# Side-chain recognition between a nanobody and a DUF1579 protein

The target is a DUF1579 domain-containing protein from Planctomycetaceae: MFDKPQAEHSWLDPLLGNWLTEAECQMGPGEPTHHSTGETICRSMEGMWYLLEGYGEEPEGGRWSTLMCLGYDSKKSCYTGTFVGSMMTHLWLYSNGVVSEGTKLILDTEGPNYHGEGMTSYKDIVELIDDSHWVLTSEMLTEEGEWQHIMTSHYRRKT

The starting binder is a nanobody: EVQLVESGGGVVQPGRSLRLSCAASGFTFSDSTMHWVRQAPGKGLEWIGNIWPKGRTEYNPSLKSLVTISRDDSTNTLYLQMNSLRAEDTAIYYCAKAKYFWYHHLFGSIIDYWGKGTLVTVSS

Folding the sequences together gives this model.
Amino acid sequence: MFDKPQAEHSWLDPLLGNWLTEAECQMGPGEPTHHSTGETICRSMEGMWYLLEGYGEEPEGGRWSTLMCLGYDSKKSCYTGTFVGSMMTHLWLYSNGVVSEGTKLILDTEGPNYHGEGMTSYKDIVELIDDSHWVLTSEMLTEEGEWQHIMTSHYRRKT
Amino acid sequence: EVQLVESGGGVVQPGRSLRLSCAASGFTFSDSTMHWVRQAPGKGLEWIGNIWPKGRTEYNPSLKSLVTISRDDSTNTLYLQMNSLRAEDTAIYYCAKAKYFWYHHLFGSIIDYWGKGTLVTVSS
Repeated sequence: MFDKPQAEHSWLDPLLGNWLTEAECQMGPGEPTHHSTGETICRSMEGMWYLLEGYGEEPEGGRWSTLMCLGYDSKKSCYTGTFVGSMMTHLWLYSNGVVSEGTKLILDTEGPNYHGEGMTSYKDIVELIDDSHWVLTSEMLTEEGEWQHIMTSHYRRKT
Repeated sequence: EVQLVESGGGVVQPGRSLRLSCAASGFTFSDSTMHWVRQAPGKGLEWIGNIWPKGRTEYNPSLKSLVTISRDDSTNTLYLQMNSLRAEDTAIYYCAKAKYFWYHHLFGSIIDYWGKGTLVTVSS
């Protein structure tokens, strides 16, 4: 028998649809600020998983694509998922996802430490603004033990 | 060994222009994105802008109308042109080289080598 979607799965429903994507990244004070634009299409896999496919083009490097997969692990009572992109080989695993204040999904993940060696912790935060706008922000754990904002990505619904 | 050596700093009157140079060695300059960063006395680092291998530039929005970054790959030299200088532009100006990364759909860079800096003083 199939497992069934819960209320926690449908919390992700506002992400469904077609979005214009605008992002800004700065990896620390005095570091360069970078921008990207693109499009994102979010669809549901039978209400159990939400698949966000991103597309864009960089002036220097050409076309890129991404896939973010989000769901809810009913046994662990947390959101989970993955992120992959055509420009990288690191598989980002989301864990311990929790909804805060009703509008923010906070996801834990790990990835390369761009200021040093090895891996460090990251948080990706999905915030629902309204039915036409949501935001992804990201924070990186520094070697000093502080969470530093590194990315803001705006998703604005296409008509 | 990566080396970045800035020159062209000094004392300049408000309203004047100044061009800084950065001589680069120890890496393939023509394949590298190069950056300018400054630090005013008692302040934090402020990224000015960058220039990509093929000449595309990006600027800190607050400085975009005041600066122009260029490069000469035949001489491995990075330039910063500053116009209409103000007292608040007094700072140490650093040439910088970055390494590249992707965070999700965003291409980014982190500065991994810095020059020694050149002081620009705008007298009020």

Both chains are numbered sequentially, without antibody conventions. All structures and binding effects are computed, and none has been tested by experiment.

The target's strands present a largely hydrophobic surface, including Phe83, Trp92, Tyr122 and Met151, with polar Asp124 among them. Binder residues Tyr103 and His104, in the CDR3 loop, sit here. Other binder residues meet the target's strand residue His34 and the loops bearing Met27, Pro32, Glu60 and Tyr114. Each candidate carries swaps in the binder and is compared with the template, the best design so far.

## Leucine in place of Phe101 and Trp102

Leucine at both CDR3 positions is predicted to be neutral, and the template stays. Position 101 keeps target Tyr114 but loses Cys25 and Met27. Position 102 trades target Glu58 and Trp64 for Met88, retaining Met87 and its backbone hydrogen bond to Tyr114. New CDR2 hydrogen bonds to target Glu60 may offset the lost packing.

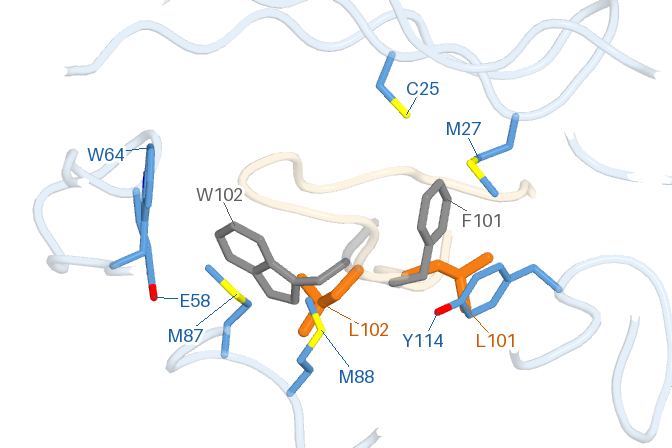
Leucines (orange) replace Phe101 and Trp102 (gray) near target Met27, Met87 and Tyr114 (blue). The close-ups each come from a single predicted structure, whose polar contacts are dashed; only those that persist from model to model count as bonds in the text.

## Tryptophan in place of Phe107, isoleucine in place of Ser109

These CDR3 swaps are predicted to be deleterious. Phe107 only grazes target His34, whereas Ser109 hydrogen-bonds to it through both backbone and side chain. Isoleucine lacks the necessary hydroxyl, but the candidate cannot be placed reliably, so the cause is uncertain.

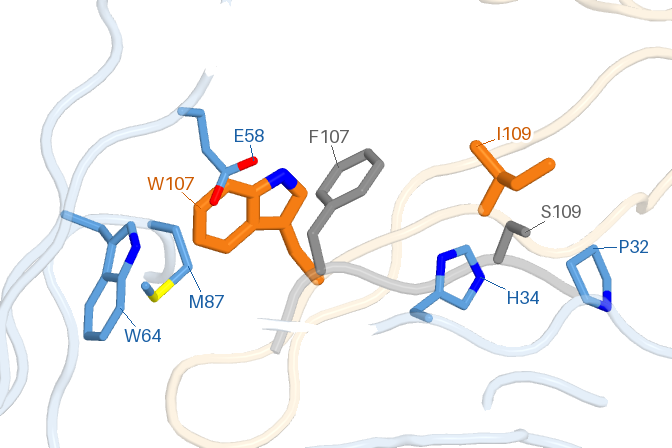
Trp107 and Ile109 with target His34, Trp64 and Met87.

## Histidine in place of Tyr103, leucine in place of Ser109

This pair is predicted to destabilize the complex. Tyr103 lies against target Trp92, Tyr122, Ile150 and Met151 and hydrogen-bonds to Asp124. Histidine may be too short for both roles, and leucine removes the hydroxyl at 109. No dependable structure is available to check either inference.

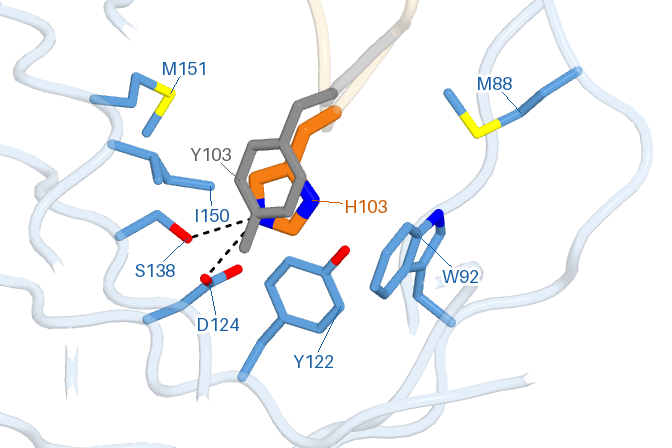
His103 among target Trp92, Tyr122 and Asp124.

## Histidine in place of Trp52, glutamine in place of Glu58

In CDR2, these swaps are predicted to be deleterious. Binder Trp52 contacts target His34 and Glu60, while binder Glu58 hydrogen-bonds to His34. A smaller ring and a neutral amide could weaken this arrangement, although the new geometry is unresolved.

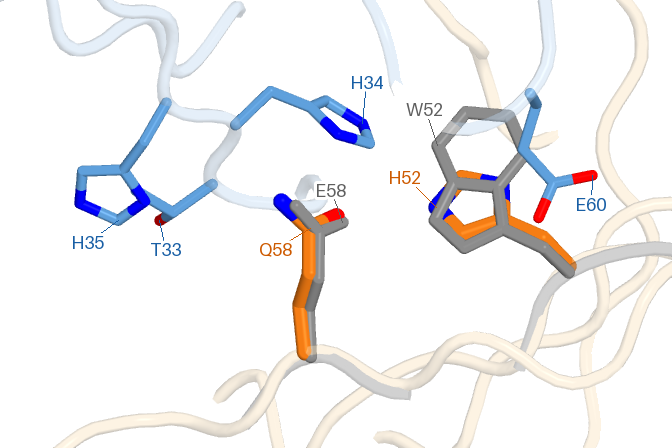
His52 and Gln58, laid onto the template's pose, near target His34 and Glu60.

## Tyrosine in place of His104, isoleucine in place of Ser109

The prediction for this candidate is a destabilized complex. Binder His104 hydrogen-bonds to target Tyr94 and Asp124, a spacing that the longer tyrosine may not fit. The new contacts are uncertain, and isoleucine at 109 could equally be responsible.

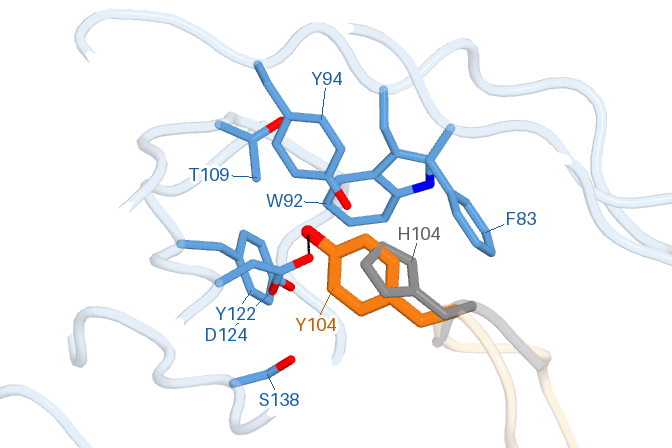
Tyr104 with target Phe83, Tyr94 and Asp124.

## Glutamine in place of Glu58, methionine in place of Ser109

Together these swaps are predicted to be deleterious. Both original side chains hydrogen-bond to target His34, so disturbed polar recognition is plausible, though no clear binding mode emerges.

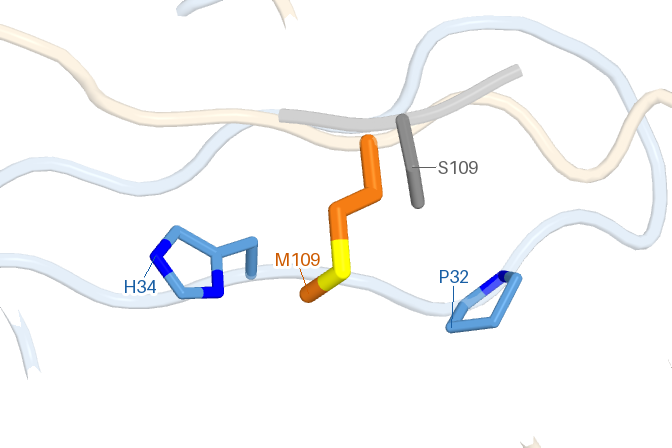
Met109 beside target Pro32 and His34.

## Glycine in place of Phe101, aspartate in place of Tyr103

This combination is predicted to destabilize the complex severely. Its placement is unreliable, but the template suggests why. Glycine removes the ring covering target Cys25, Met27 and Tyr114, and aspartate would bring negative charge into a hydrophobic patch beside target Asp124.

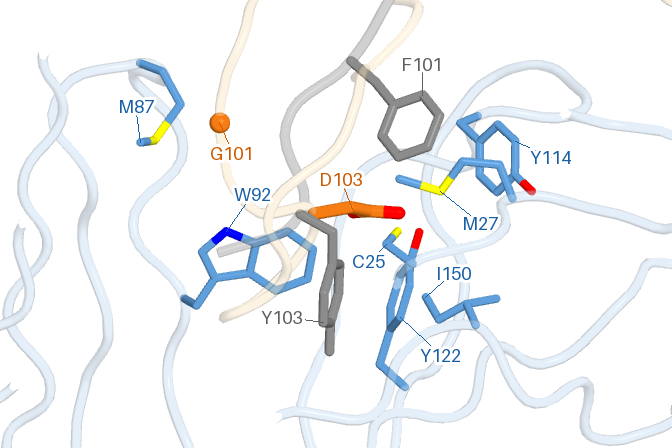
Gly101 and Asp103 with target Met27, Trp92 and Tyr114.

## Serine in place of Gly108, valine in place of Ile110

These small CDR3 changes are predicted to be deleterious. Gly108 only brushes target His34, while Ile110 rests on target Met27 and Tyr114. Serine may restrict the loop and valine may shorten its hydrophobic reach, but the modeled complex is too uncertain to tell.

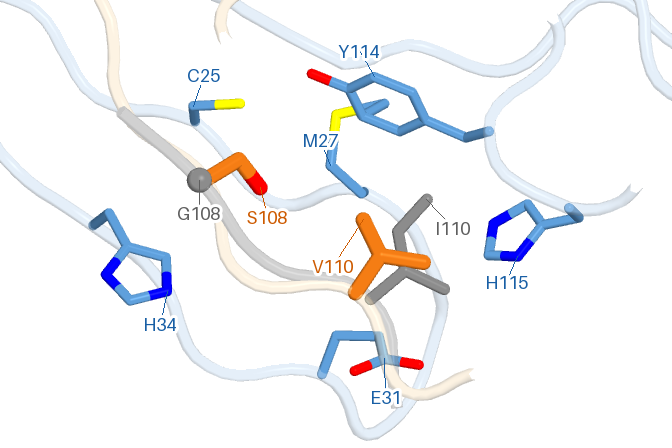
Ser108 and Val110 near target Met27, His34 and Tyr114.

## Serine in place of Ile110, asparagine in place of Ile111

Two polar residues here are predicted to be strongly deleterious. The isoleucines cover target Met27, Tyr114 and Pro32, surfaces that small polar groups probably complement poorly. The candidate has no trustworthy structure to confirm this.

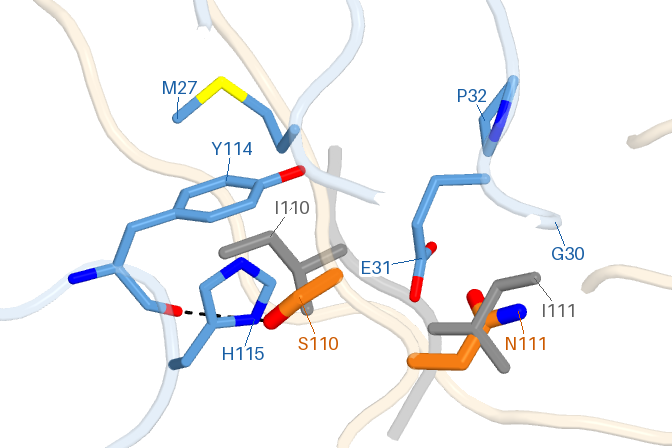
Ser110 and Asn111 with target Met27, Pro32 and Tyr114.

## Phenylalanine in place of Asn50, valine in place of Leu106

This candidate is predicted to stabilize the complex and becomes the template. In CDR2, Asn50 scarcely reaches target His34, whereas Phe50 lies against it. In CDR3, Val106 keeps target Ala23, Cys25 and Ser36 and exchanges target His35 and Met151 for His34. Packing around His34 may outweigh its lost contacts with binder Trp52 and Glu58, but neither swap can be credited alone.

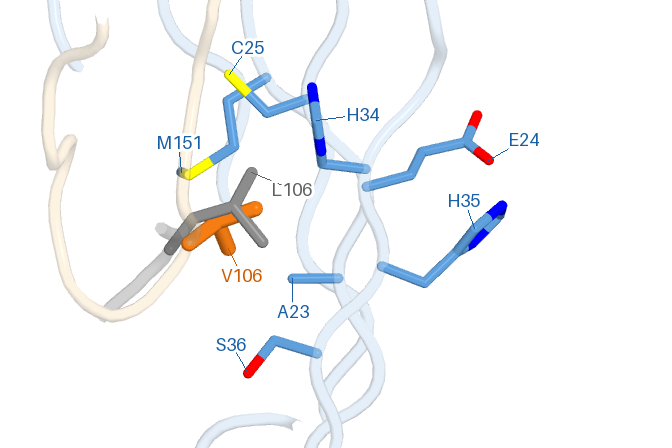
Val106 with target Ala23, Cys25, His34 and Ser36.

## Methionine in place of His104, tyrosine in place of Ser109

On the new template, this pair is predicted to be deleterious. Met104 preserves packing against target Phe83 and Met151 but loses the hydrogen bond to Asp124. Tyr109 reaches target Pro32 and bonds to His34 through its backbone instead of its side chain, while binder Phe50 loses His34. Added bulk apparently fails to repay these losses.

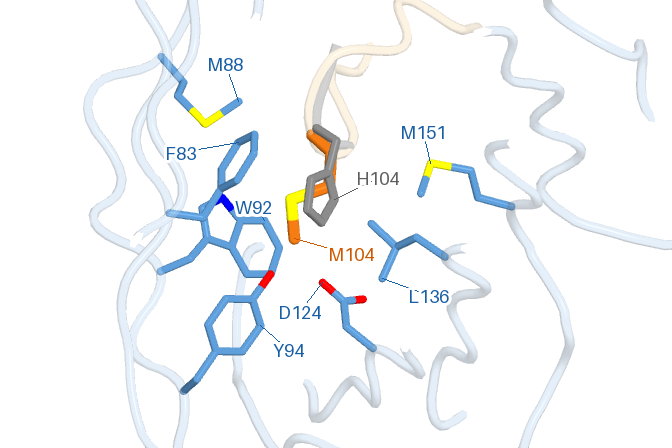
Met104 among target Phe83, Trp92 and Asp124.

## Alanine in place of Trp102, histidine in place of Tyr103

Shrinking both aromatics is predicted to destabilize the complex. Ala102 keeps target Met87 but loses target Glu58. His103 retains most of tyrosine's neighbors, yet hydrogen-bonds to target Ser138 instead of Asp124, which may be a poor exchange.

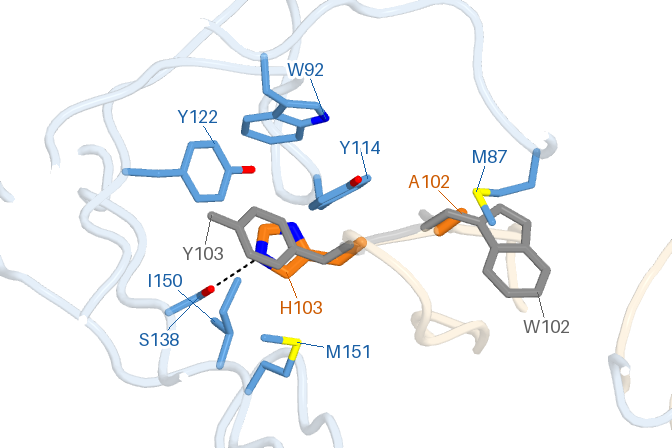
Ala102 and His103 with target Met87, Trp92 and Ser138.

## Tyrosine in place of Trp52 and Ile111

The two tyrosines are predicted to be beneficial, and both enter the template. Tyr52 touches target Pro59 and Glu60, as tryptophan does. Tyr111 keeps the backbone hydrogen bond to target Glu31 and adds packing against Glu31 and Pro32, while binder framework residue Trp47 gains contacts along the same loop. Fuller coverage of that loop may explain the gain.

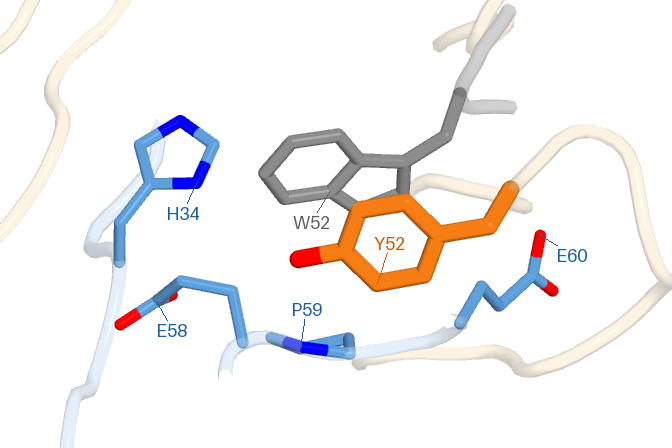
Tyr52 beside target Pro59 and Glu60.

## Tryptophan in place of Tyr52, glycine in place of Ala98

Restoring tryptophan while trimming the base of CDR3 is predicted to stabilize the complex, and both swaps are carried forward. Position 52 keeps the same partners, and neither residue at 98 steadily touches the target, so direct contacts do not explain the result. Glycine might let the loop resettle, since binder Phe101 gains target Cys25 and His34.

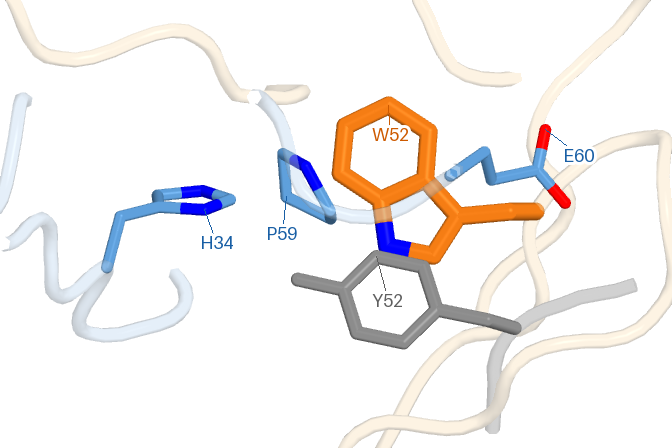
Trp52 in place of tyrosine, with target His34, Pro59 and Glu60.

## Tyrosine in place of Phe101, aspartate in place of Ser109

A strongly deleterious effect is predicted for this pair. Both positions keep their target partners, so the contacts offer little explanation. One possibility is the cost of stripping water from a new hydroxyl near target Cys25 and Met27, or from a carboxylate at 109.

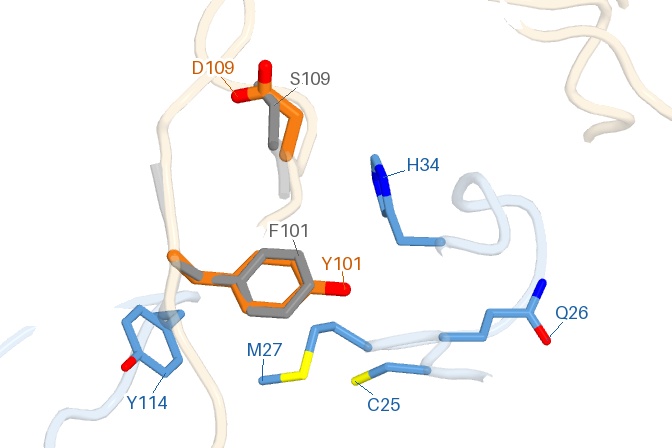
Tyr101 and Asp109 with target Cys25, Met27 and His34.

## Proline in place of His35, isoleucine in place of Tyr100

These swaps are predicted to destabilize the complex greatly. Binder His35, in CDR1, rests on target Pro32, and Tyr100, in CDR3, skims target Tyr114. Neither replacement holds a steady contact, and binder Lys99 loses its hydrogen bond to Tyr114. Proline, which lacks a backbone NH, may also distort the nanobody's fold.

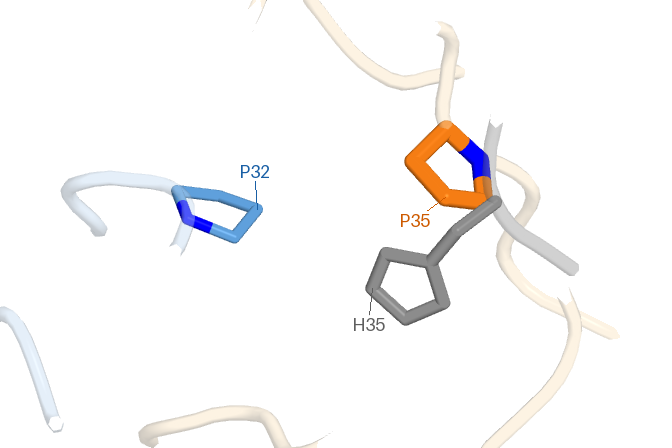
Binder Pro35 with target Pro32.

## The resulting design and what the target favors

The best design carries Phe50, Gly98, Val106 and Tyr111 and is predicted to form a far more stable complex than the starting nanobody: EVQLVESGGGVVQPGRSLRLSCAASGFTFSDSTMHWVRQAPGKGLEWIGFIWPKGRTEYNPSLKSLVTISRDDSTNTLYLQMNSLRAEDTAIYYCAKGKYFWYHHVFGSIYDYWGKGTLVTVSS

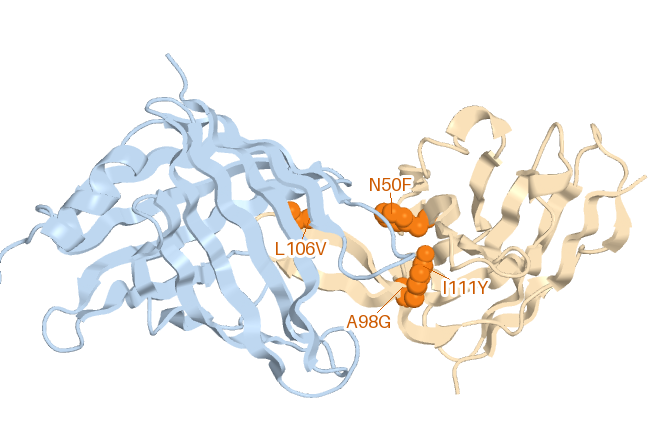
The final complex, with the target pale blue, the binder pale orange and the changed side chains as orange spheres.

The predictions favor a CDR3 that combines ring packing with well-placed polar groups. Binder Tyr103 and His104 cover the hydrophobic strand surface while hydrogen-bonding to target Asp124, and His105 bonds to target Ser153. Binder positions 101, 102 and 110 suit substantial hydrophobic side chains facing target Met27, Met87 and Tyr114, with a leucine pair tolerated at 101 and 102.

Around target His34, the favored binder combination is aromatic Phe50, compact Val106 and small, neutral Ser109. Binder His35, Trp47 and Tyr111 present rings to target Pro32, and Trp52 covers target Pro59 and Glu60.

The predictions disfavor shrinking or charging position 103, removing the polar contacts at 104, small polar residues at 110 and 111, bulk or negative charge at 109, and proline at 35. Because every swap comes with a partner, these single-position preferences remain inferences.